Tuning a minibinder against a YHS domain-containing protein

The starting design is a helical minibinder of 70 residues that rests its first two helices against a largely looped surface of its target, a YHS domain-containing protein. All the structures and binding effects described here are computed, and none has been measured.

Target sequence: MNMKKITMHVVALLITQISLAQVAPVDENNLAVGGYDVVAYFSGKATKGKAAVSVVHKGATYHFSSKENKAAFRKNPEAYLPQYGGYCAWGVAEKSSKFPVDPETFKVLDGKLYLFFNGPFNGSTFNSLEPWNANEAELLTKADNNWPKIR

Starting binder: NEEERPFTEDDQLDAFGEIYEFVLEKRRRQGLGTSKKEVYRLMDQFFELSKTAKNKKEGFERLDELLASQ

Here is the predicted structure of the unmutated complex.
């Protein structure tokens, strides 16, 4: 095995170890989804929650914009959690990879919350929701197939 | 033949999530800031460095050097 192949195996191993050590995508303060209210998305708006209205769920902190939304989440968290662990649906579909997300870039489809990368890339902006919308049915199938392999 | 071609934009997308998680975890272990703004800044620097890399292996070596210099 030459040095180039050995180096690629080491990089893959390091990335795998990092993935196994990761909790759901949270910031340095263990705050999920940038503090956006995961219940509010289902009313059609990306809404920033309040630190005073919070729940810790499976080691991550969630903020809510109302006590009603907090209560709804506590009653059935799985109904409101974003698909694919809160990683970018396009990234799971097209790259089998865990991309970070922009909490403002979302889609609720068939009662499920999907989040998307939308940010700086290669000196410009890449909004992954655009290619997702261009081929949504196929990419949704790909993401559902890919996610169990990388979760 | 990934070993003998330039690191392309599609290669950057293929590895994007892995690079993001690697940068994030390395910064956490160093006790440095892990805001999205800071991590994206490092990734932009990496992607600029990777444009002149001969292959993916050299690209990741440059990433490791960049992170070690922070």
């Amino acid at each position: 095995m030459n040095m180039k192949k050995i180096t690629m195996h080491v990089v893959a191993l390091l990335i795998t170890q990092i993935s196994l050590a990761q909790v759901a995508p949270v910031d340095e303060n263990n705050l999920a989804v940038g503090g956006y209210d995961v219940v509010a998305y289902f009313s059609g708006k990306a809404t920033k929650g309040k630190a005073a209205v919070s729940v810790v769920h499976k080691g991550a902190t969630y903020h809510f914009s109302s006590k009603e939304n907090k209560a709804a989440f506590r009653k059935n968290p799985e109904a409101y959690l974003p698909q694919y662990g809160g990683y970018c649906a396009w990234g799971v579909a097209e790259k089998s990879s865990k991309f970070p997300v922009d909490p403002e870039t979302f889609k609720v489809l068939d009662g499920k919350l999907y989040l998307f990368f939308n940010g700086p890339f290669n000196g410009s902006t890449f909004n992954s929701l655009e290619p997702w919308n261009a081929n949504e049915a196929e990419l949704l199938t790909k993401a559902d197939n890919n996610w169990p392999k990388i979760r | 033949n990934e070993e003998e071609r330039p690191f392309t934009e599609d290669d950057q997308l293929d590895a994007f999530g892995e690079i993001y998680e690697f940068v994030l975890e390395k910064r956490r272990r160093q006790g440095l800031g892990t805001s999205k703004k800071e991590v994206y800044r490092l990734m932009d620097q990496f992607f600029e460095l990777s444009k002149t890399a001969k292959n993916k292996k050299e690209g990741f070596e440059r990433l490791d050097e960049l992170l070690a210099s922070q």

The binder's first helix lays Leu13, Phe16 and Tyr20 across a patch formed by the target's Phe99, Pro100, Phe117, Phe121 and Phe126. Its second helix adds Tyr40 and Phe47, while its Asp10 and Asp14 form salt bridges with the target's Lys95. Each mutant is built on and compared with the baseline, the best design so far.

What happens with p.Asp10Gln and p.Tyr40Ile? The binder's Asp10 pairs with the target's Lys95, and Tyr40 rests on the target's Pro100, Phe117 and Pro120. The mutant ranks far worse, with no reliable binding arrangement. Losing either the charge or the broad aromatic ring could be responsible.

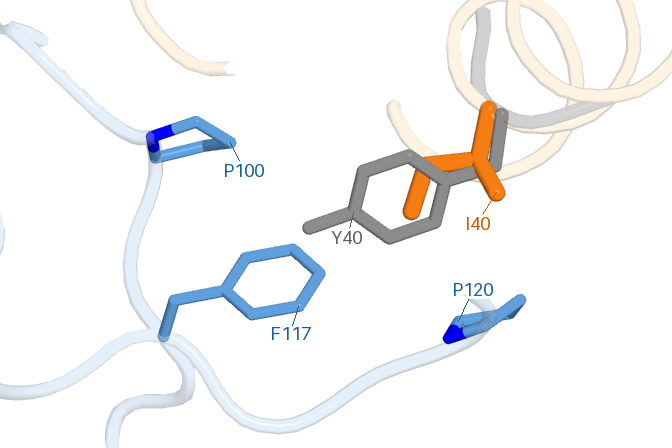
The p.Tyr40Ile mutation overlaid on the baseline pose by target Pro100, Phe117 and Pro120, with the old side chain gray, the new one orange and target residues blue. Only one of the repeated predictions is pictured each time, with dashes for its possible hydrogen bonds; the discussion ignores those that don't recur across predictions.

How do p.Leu13Lys and p.Phe16Lys fare together? Leu13 touches the target's Phe121 and Phe126, while Phe16 sits among its Phe99, Pro100, Phe117 and Phe121. Computed binding drops sharply, and the model cannot place the binder with confidence. Burying charged lysines among these nonpolar rings is probably costly.

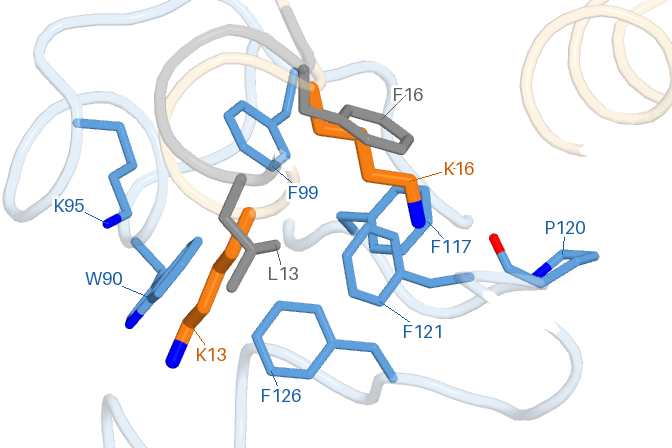
The p.Leu13Lys and p.Phe16Lys mutations overlaid on the baseline pose near target Phe99, Phe117, Phe121 and Phe126.

What about p.Glu3Arg with p.Arg28Gln? Glu3, in a binder loop, lies against the target's Lys4, and Arg28 hydrogen-bonds to the backbone of the target's Val26. The pair is expected to hurt, and no dependable pose emerges. Arginine may repel Lys4, or the shorter glutamine may fall short of Val26.

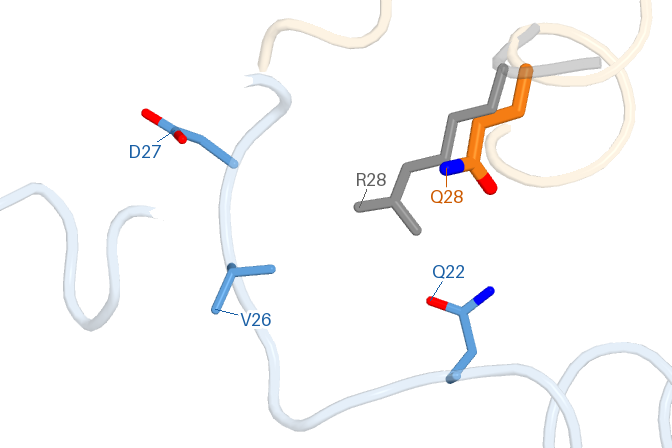
The p.Arg28Gln mutation overlaid on the baseline pose near target Gln22, Val26 and Asp27.

What do two leucines, p.Gly33Leu and p.Glu48Leu, do? The binder's Gly33 lies in a loop with no lasting target contact, and Glu48 only grazes the target's Asn122. This mutant ranks worse, and its placement is uncertain. The old contacts do not explain why, though the loop may need glycine's flexibility.

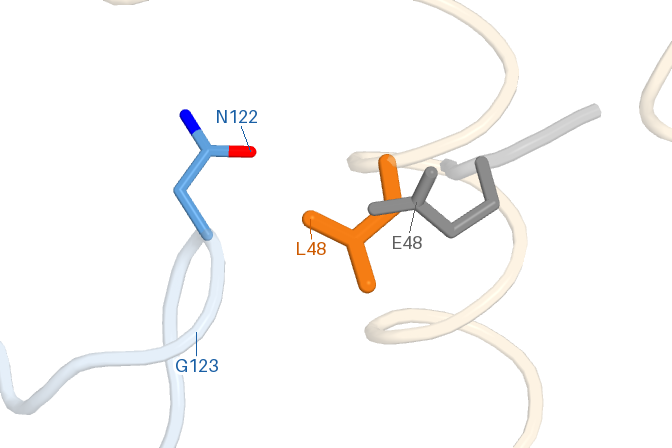
The p.Glu48Leu mutation beside target Asn122 and Gly123.

Where do p.Glu3Ala and p.Tyr40Phe lead? Glu3 meets the target's Lys4, and Tyr40 covers the target's Pro100, Phe117 and Pro120. The combination is predicted to weaken binding greatly, leaving no trustworthy pose. Since phenylalanine keeps the ring, tyrosine's hydroxyl may matter, but no hydrogen bond from it appears in the baseline and the alanine could also be responsible.

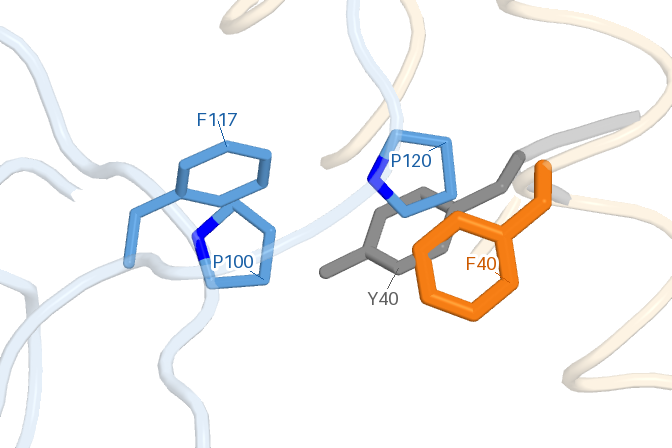
The p.Tyr40Phe mutation overlaid on the baseline pose by target Pro100, Phe117 and Pro120.

What comes of p.Gln12Asn plus p.Phe47Ser? From different binder helices, Gln12 and Phe47 both lean on the target's Phe121. The mutant ranks much worse and finds no convincing position on the target. Both replacements are smaller, so together they probably leave the Phe121 ring less well covered.

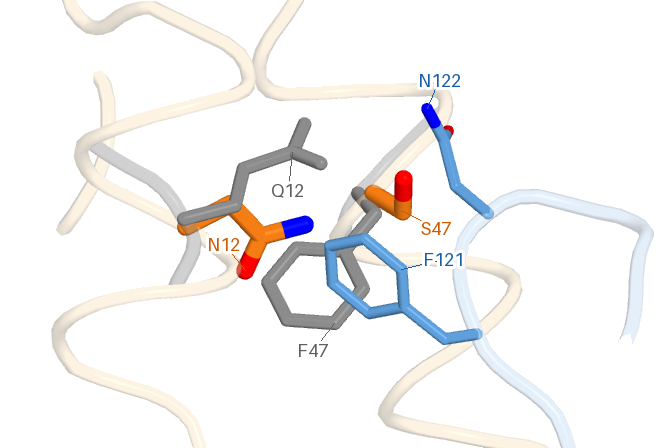
The p.Gln12Asn and p.Phe47Ser mutations overlaid on the baseline pose by target Phe121 and Asn122.

How does the design respond to p.Glu3Tyr and p.Lys51Arg? Glu3 touches the target's Lys4, and Lys51 hydrogen-bonds to the target's Asn122. Computed binding is about level, so the baseline stays. Tyr3 now meets the target's Met3 and Thr7, while Arg51 merely brushes Asn122. Either the original contacts matter little, or a gain offsets a loss.

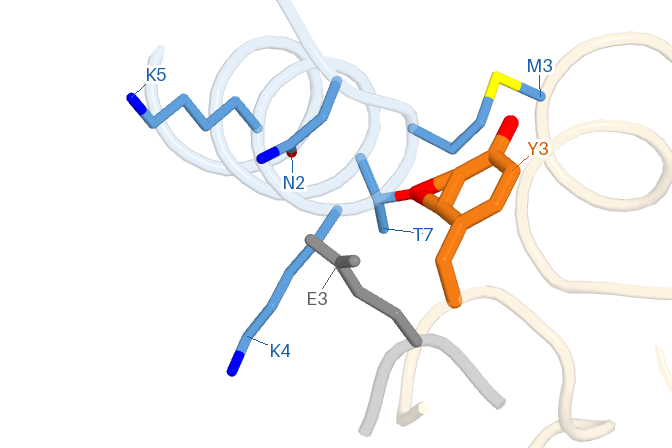
The p.Glu3Tyr mutation near target Met3, Lys4 and Thr7.

And if p.Glu3Leu comes with p.Leu13Arg? Glu3 sits by the target's Lys4, and Leu13 by its Phe121 and Phe126. These mutations are expected to hurt badly, and the complex cannot be modelled confidently. Position 3 has already accepted tyrosine, so the likelier cause is arginine's charge in an aromatic patch.

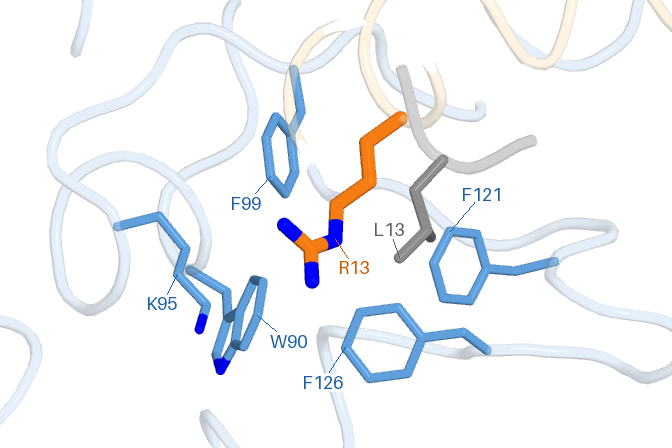
The p.Leu13Arg mutation among target Trp90, Lys95, Phe99, Phe121 and Phe126.

What follows from p.Gly17Pro and p.Glu18Asp in the first helix? The backbone of Gly17 hydrogen-bonds to the target's Ser97, which Glu18 scarcely touches. Computed binding goes up, and this mutant becomes the baseline. The binder shifts, with Pro17 nestling against the target's Ser97, Lys98 and Phe99, Asp18 grazing its Ile15, and the binder's Phe47 leaving Phe121. Proline often disrupts helices, but here its compact ring may fill space that glycine leaves empty. The aspartate's share cannot be separated out.

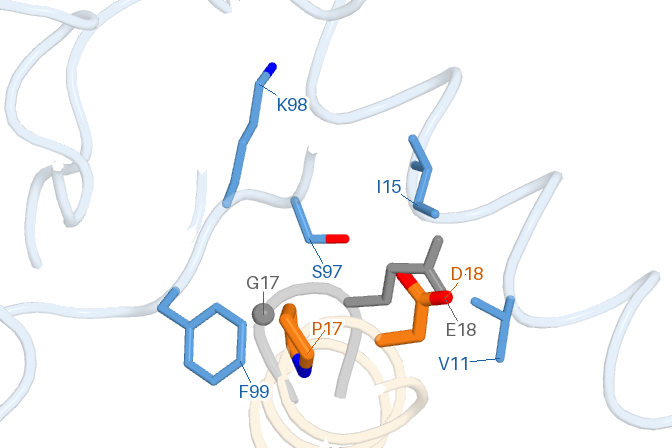
The p.Gly17Pro and p.Glu18Asp mutations near target Ile15, Ser97, Lys98 and Phe99.

What is the effect of p.Gln12Lys with p.Phe60Tyr? Gln12 lies against the target's Phe121, and in the current baseline Phe60, on the third helix, touches the target's Thr7. The mutant ranks better, and both mutations carry forward. Lys12 keeps the Phe121 contact and adds a hydrogen bond to the target's Asn122, whereas Tyr60 has no stable contact. The pose moves again, bringing the binder's Phe47 onto Phe121 and Asn122. Lysine plausibly suits this edge because its carbon chain can cover a ring while its tip reaches a polar partner, although either mutation could drive the gain.

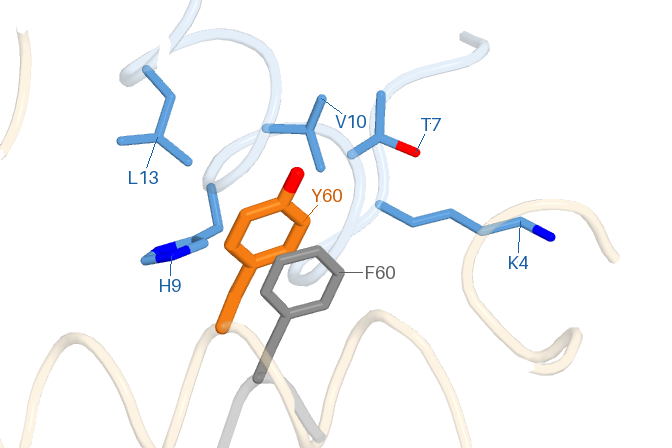
The p.Phe60Tyr mutation near target Lys4, Thr7 and Val10.

What does p.Asp44Glu do on its own? Asp44, on the second helix, only skims the target's Pro120, Asn122 and Gly123. The mutation is predicted to strengthen binding and joins the baseline. Glu44 lies against the target's Pro120 and Phe121 and hydrogen-bonds to the backbone of Asn122 and Gly123. As the pose adjusts, the binder's Lys12 also settles against Asn122. The charge is unchanged, so the benefit probably comes from reach: one extra methylene brings the carboxylate to the target's backbone.

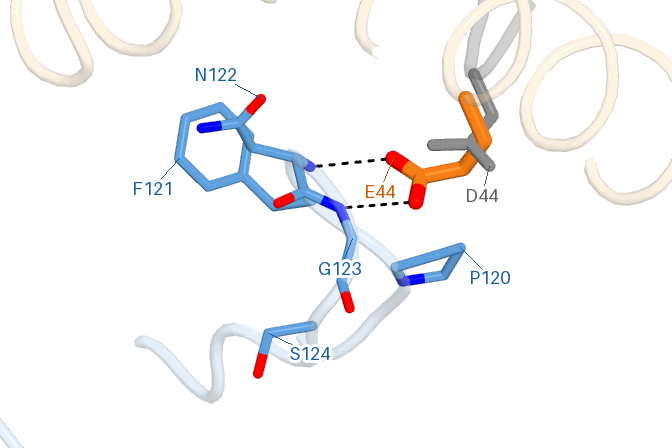
The p.Asp44Glu mutation beside target Pro120, Phe121, Asn122 and Gly123.

How does p.Glu21Phe combined with p.Glu44Ala compare? Glu21 has no regular target partner, while Glu44 holds the target's stretch from Pro120 to Gly123. Computed binding goes down, and the mutant is set aside. Phe21 reaches the target's Tyr87, but Ala44 keeps none of the glutamate's contacts. The new aromatic contact apparently fails to make up for them, consistent with position 44 needing a long polar side chain.

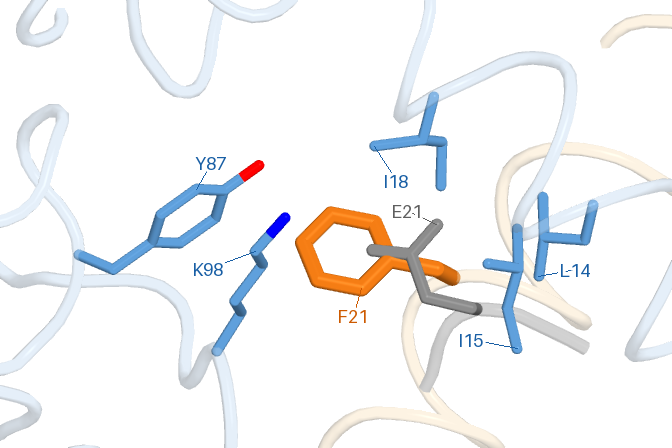
The p.Glu21Phe mutation near target Ile18, Tyr87 and Lys98.

What changes with p.Glu3Gln and p.Phe22Leu? In this baseline, neither Glu3 nor Phe22 is in consistent contact with the target. The ranking is essentially unchanged, and the baseline stands. Gln3 remains free, while Leu22 meets the target's Leu14 and Ile15 in a shifted pose. An added hydrophobic contact does not necessarily improve a prediction.

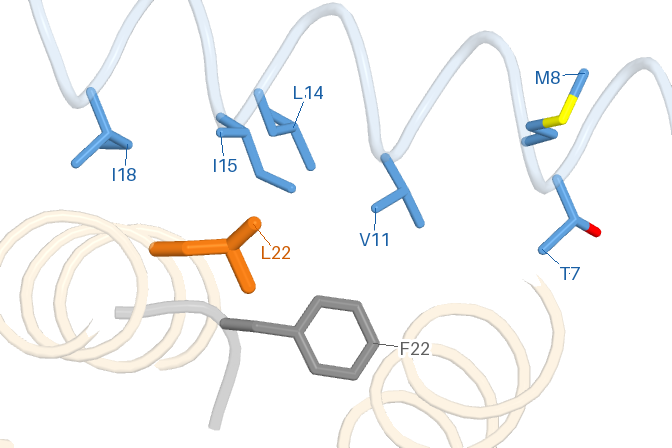
The p.Phe22Leu mutation near target Val11, Leu14 and Ile15.

How do p.Pro17Tyr and p.Asp18Val play out? Pro17 fits against the target's Ser97, Lys98 and Phe99, and Asp18 now has no persistent partner. A large loss of binding is predicted. Tyr17 touches the same residues and Val18 stays unengaged, but the binder moves. Its Glu9 gains a hydrogen bond to the target's Asn122, and its Tyr20 reaches the target's Tyr87 and Lys98. Meanwhile, Lys12 loses its Phe121 contact and Asn122 hydrogen bond, and Leu13 parts from the target's Lys95. The bulky tyrosine may lever the helix out of place, though valine could contribute.

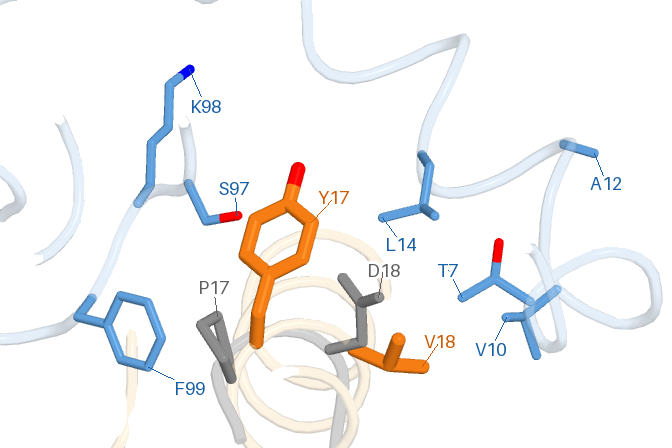
The p.Pro17Tyr and p.Asp18Val mutations near target Leu14, Ser97, Lys98 and Phe99.

What about p.Leu13Asp alone? Leu13 is now surrounded by the target's Trp90, Lys95, Phe99, Phe121 and Phe126. The mutant ranks far below the baseline, with no credible pose. This isolates position 13 and agrees with the earlier lysine and arginine mutants. The pocket seems to disfavor either charge, even with Lys95 nearby as a possible partner for aspartate.

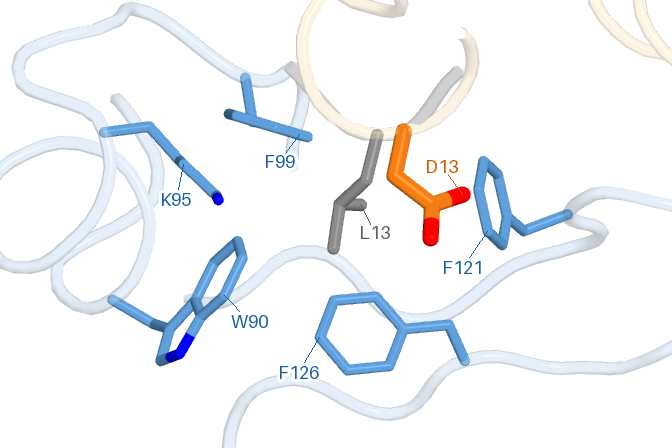
The p.Leu13Asp mutation overlaid on the baseline pose among target Trp90, Lys95, Phe99, Phe121 and Phe126.

What do two tyrosines, p.Glu3Tyr and p.Lys36Tyr, bring? Glu3 makes no sustained contact, and Lys36 hydrogen-bonds to the backbone of the target's Val101. Computed binding falls steeply. Tyr3 stays free, and Tyr36 trades that bond for contact with the target's Ala24 and Pro100. In the altered pose, the binder's Glu9 and Lys12 both leave Phe121, Glu9 replaces Lys12 in bonding to Asn122, and Tyr40 meets the target's Gln22. Since Tyr3 was tolerated earlier, replacing Lys36 is the more probable cause.

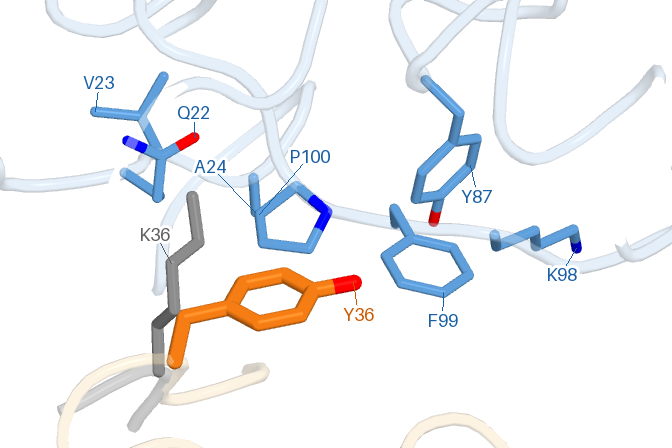
The p.Lys36Tyr mutation, with the old binder overlaid on the new pose, near target Gln22, Ala24 and Pro100.

The best design overall carries p.Gln12Lys, p.Gly17Pro, p.Glu18Asp, p.Asp44Glu and p.Phe60Tyr. It ranks far better than the start, and its interface is predicted with confidence.

Final binder: NEEERPFTEDDKLDAFPDIYEFVLEKRRRQGLGTSKKEVYRLMEQFFELSKTAKNKKEGYERLDELLASQ

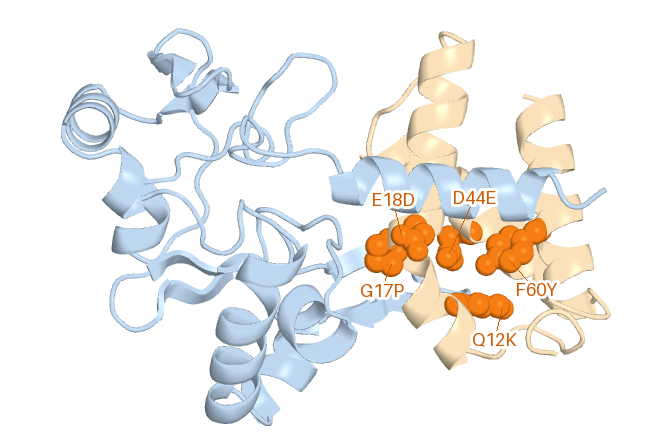
The whole final complex, with the target pale blue, the binder pale orange and side chains that differ from the start as orange spheres.

For this target, the predictions favor a nonpolar center. The binder's Leu13 and Phe16 cover the target's aromatic patch around Phe99 and Phe121, Tyr20 and Tyr40 rest on Pro100, and Phe47 flanks Phe121. At binder position 17, compact proline appears to suit the target's Ser97 to Phe99 loop.

Around that center, they favor polar side chains with enough reach: the binder's Glu44 for the backbone of Asn122 and Gly123, Lys12 for Asn122, and Lys36 for the backbone of Val101. Its Asp14 keeps a salt bridge to the target's Lys95, and its Glu9 helps cover Phe121.

The predictions argue against charge at binder position 13. Less certainly, because these mutations came in pairs, they also discourage charge at 16, bulk at 17, shorter side chains at 12, 44 and 47, and replacing Lys36 or Tyr40.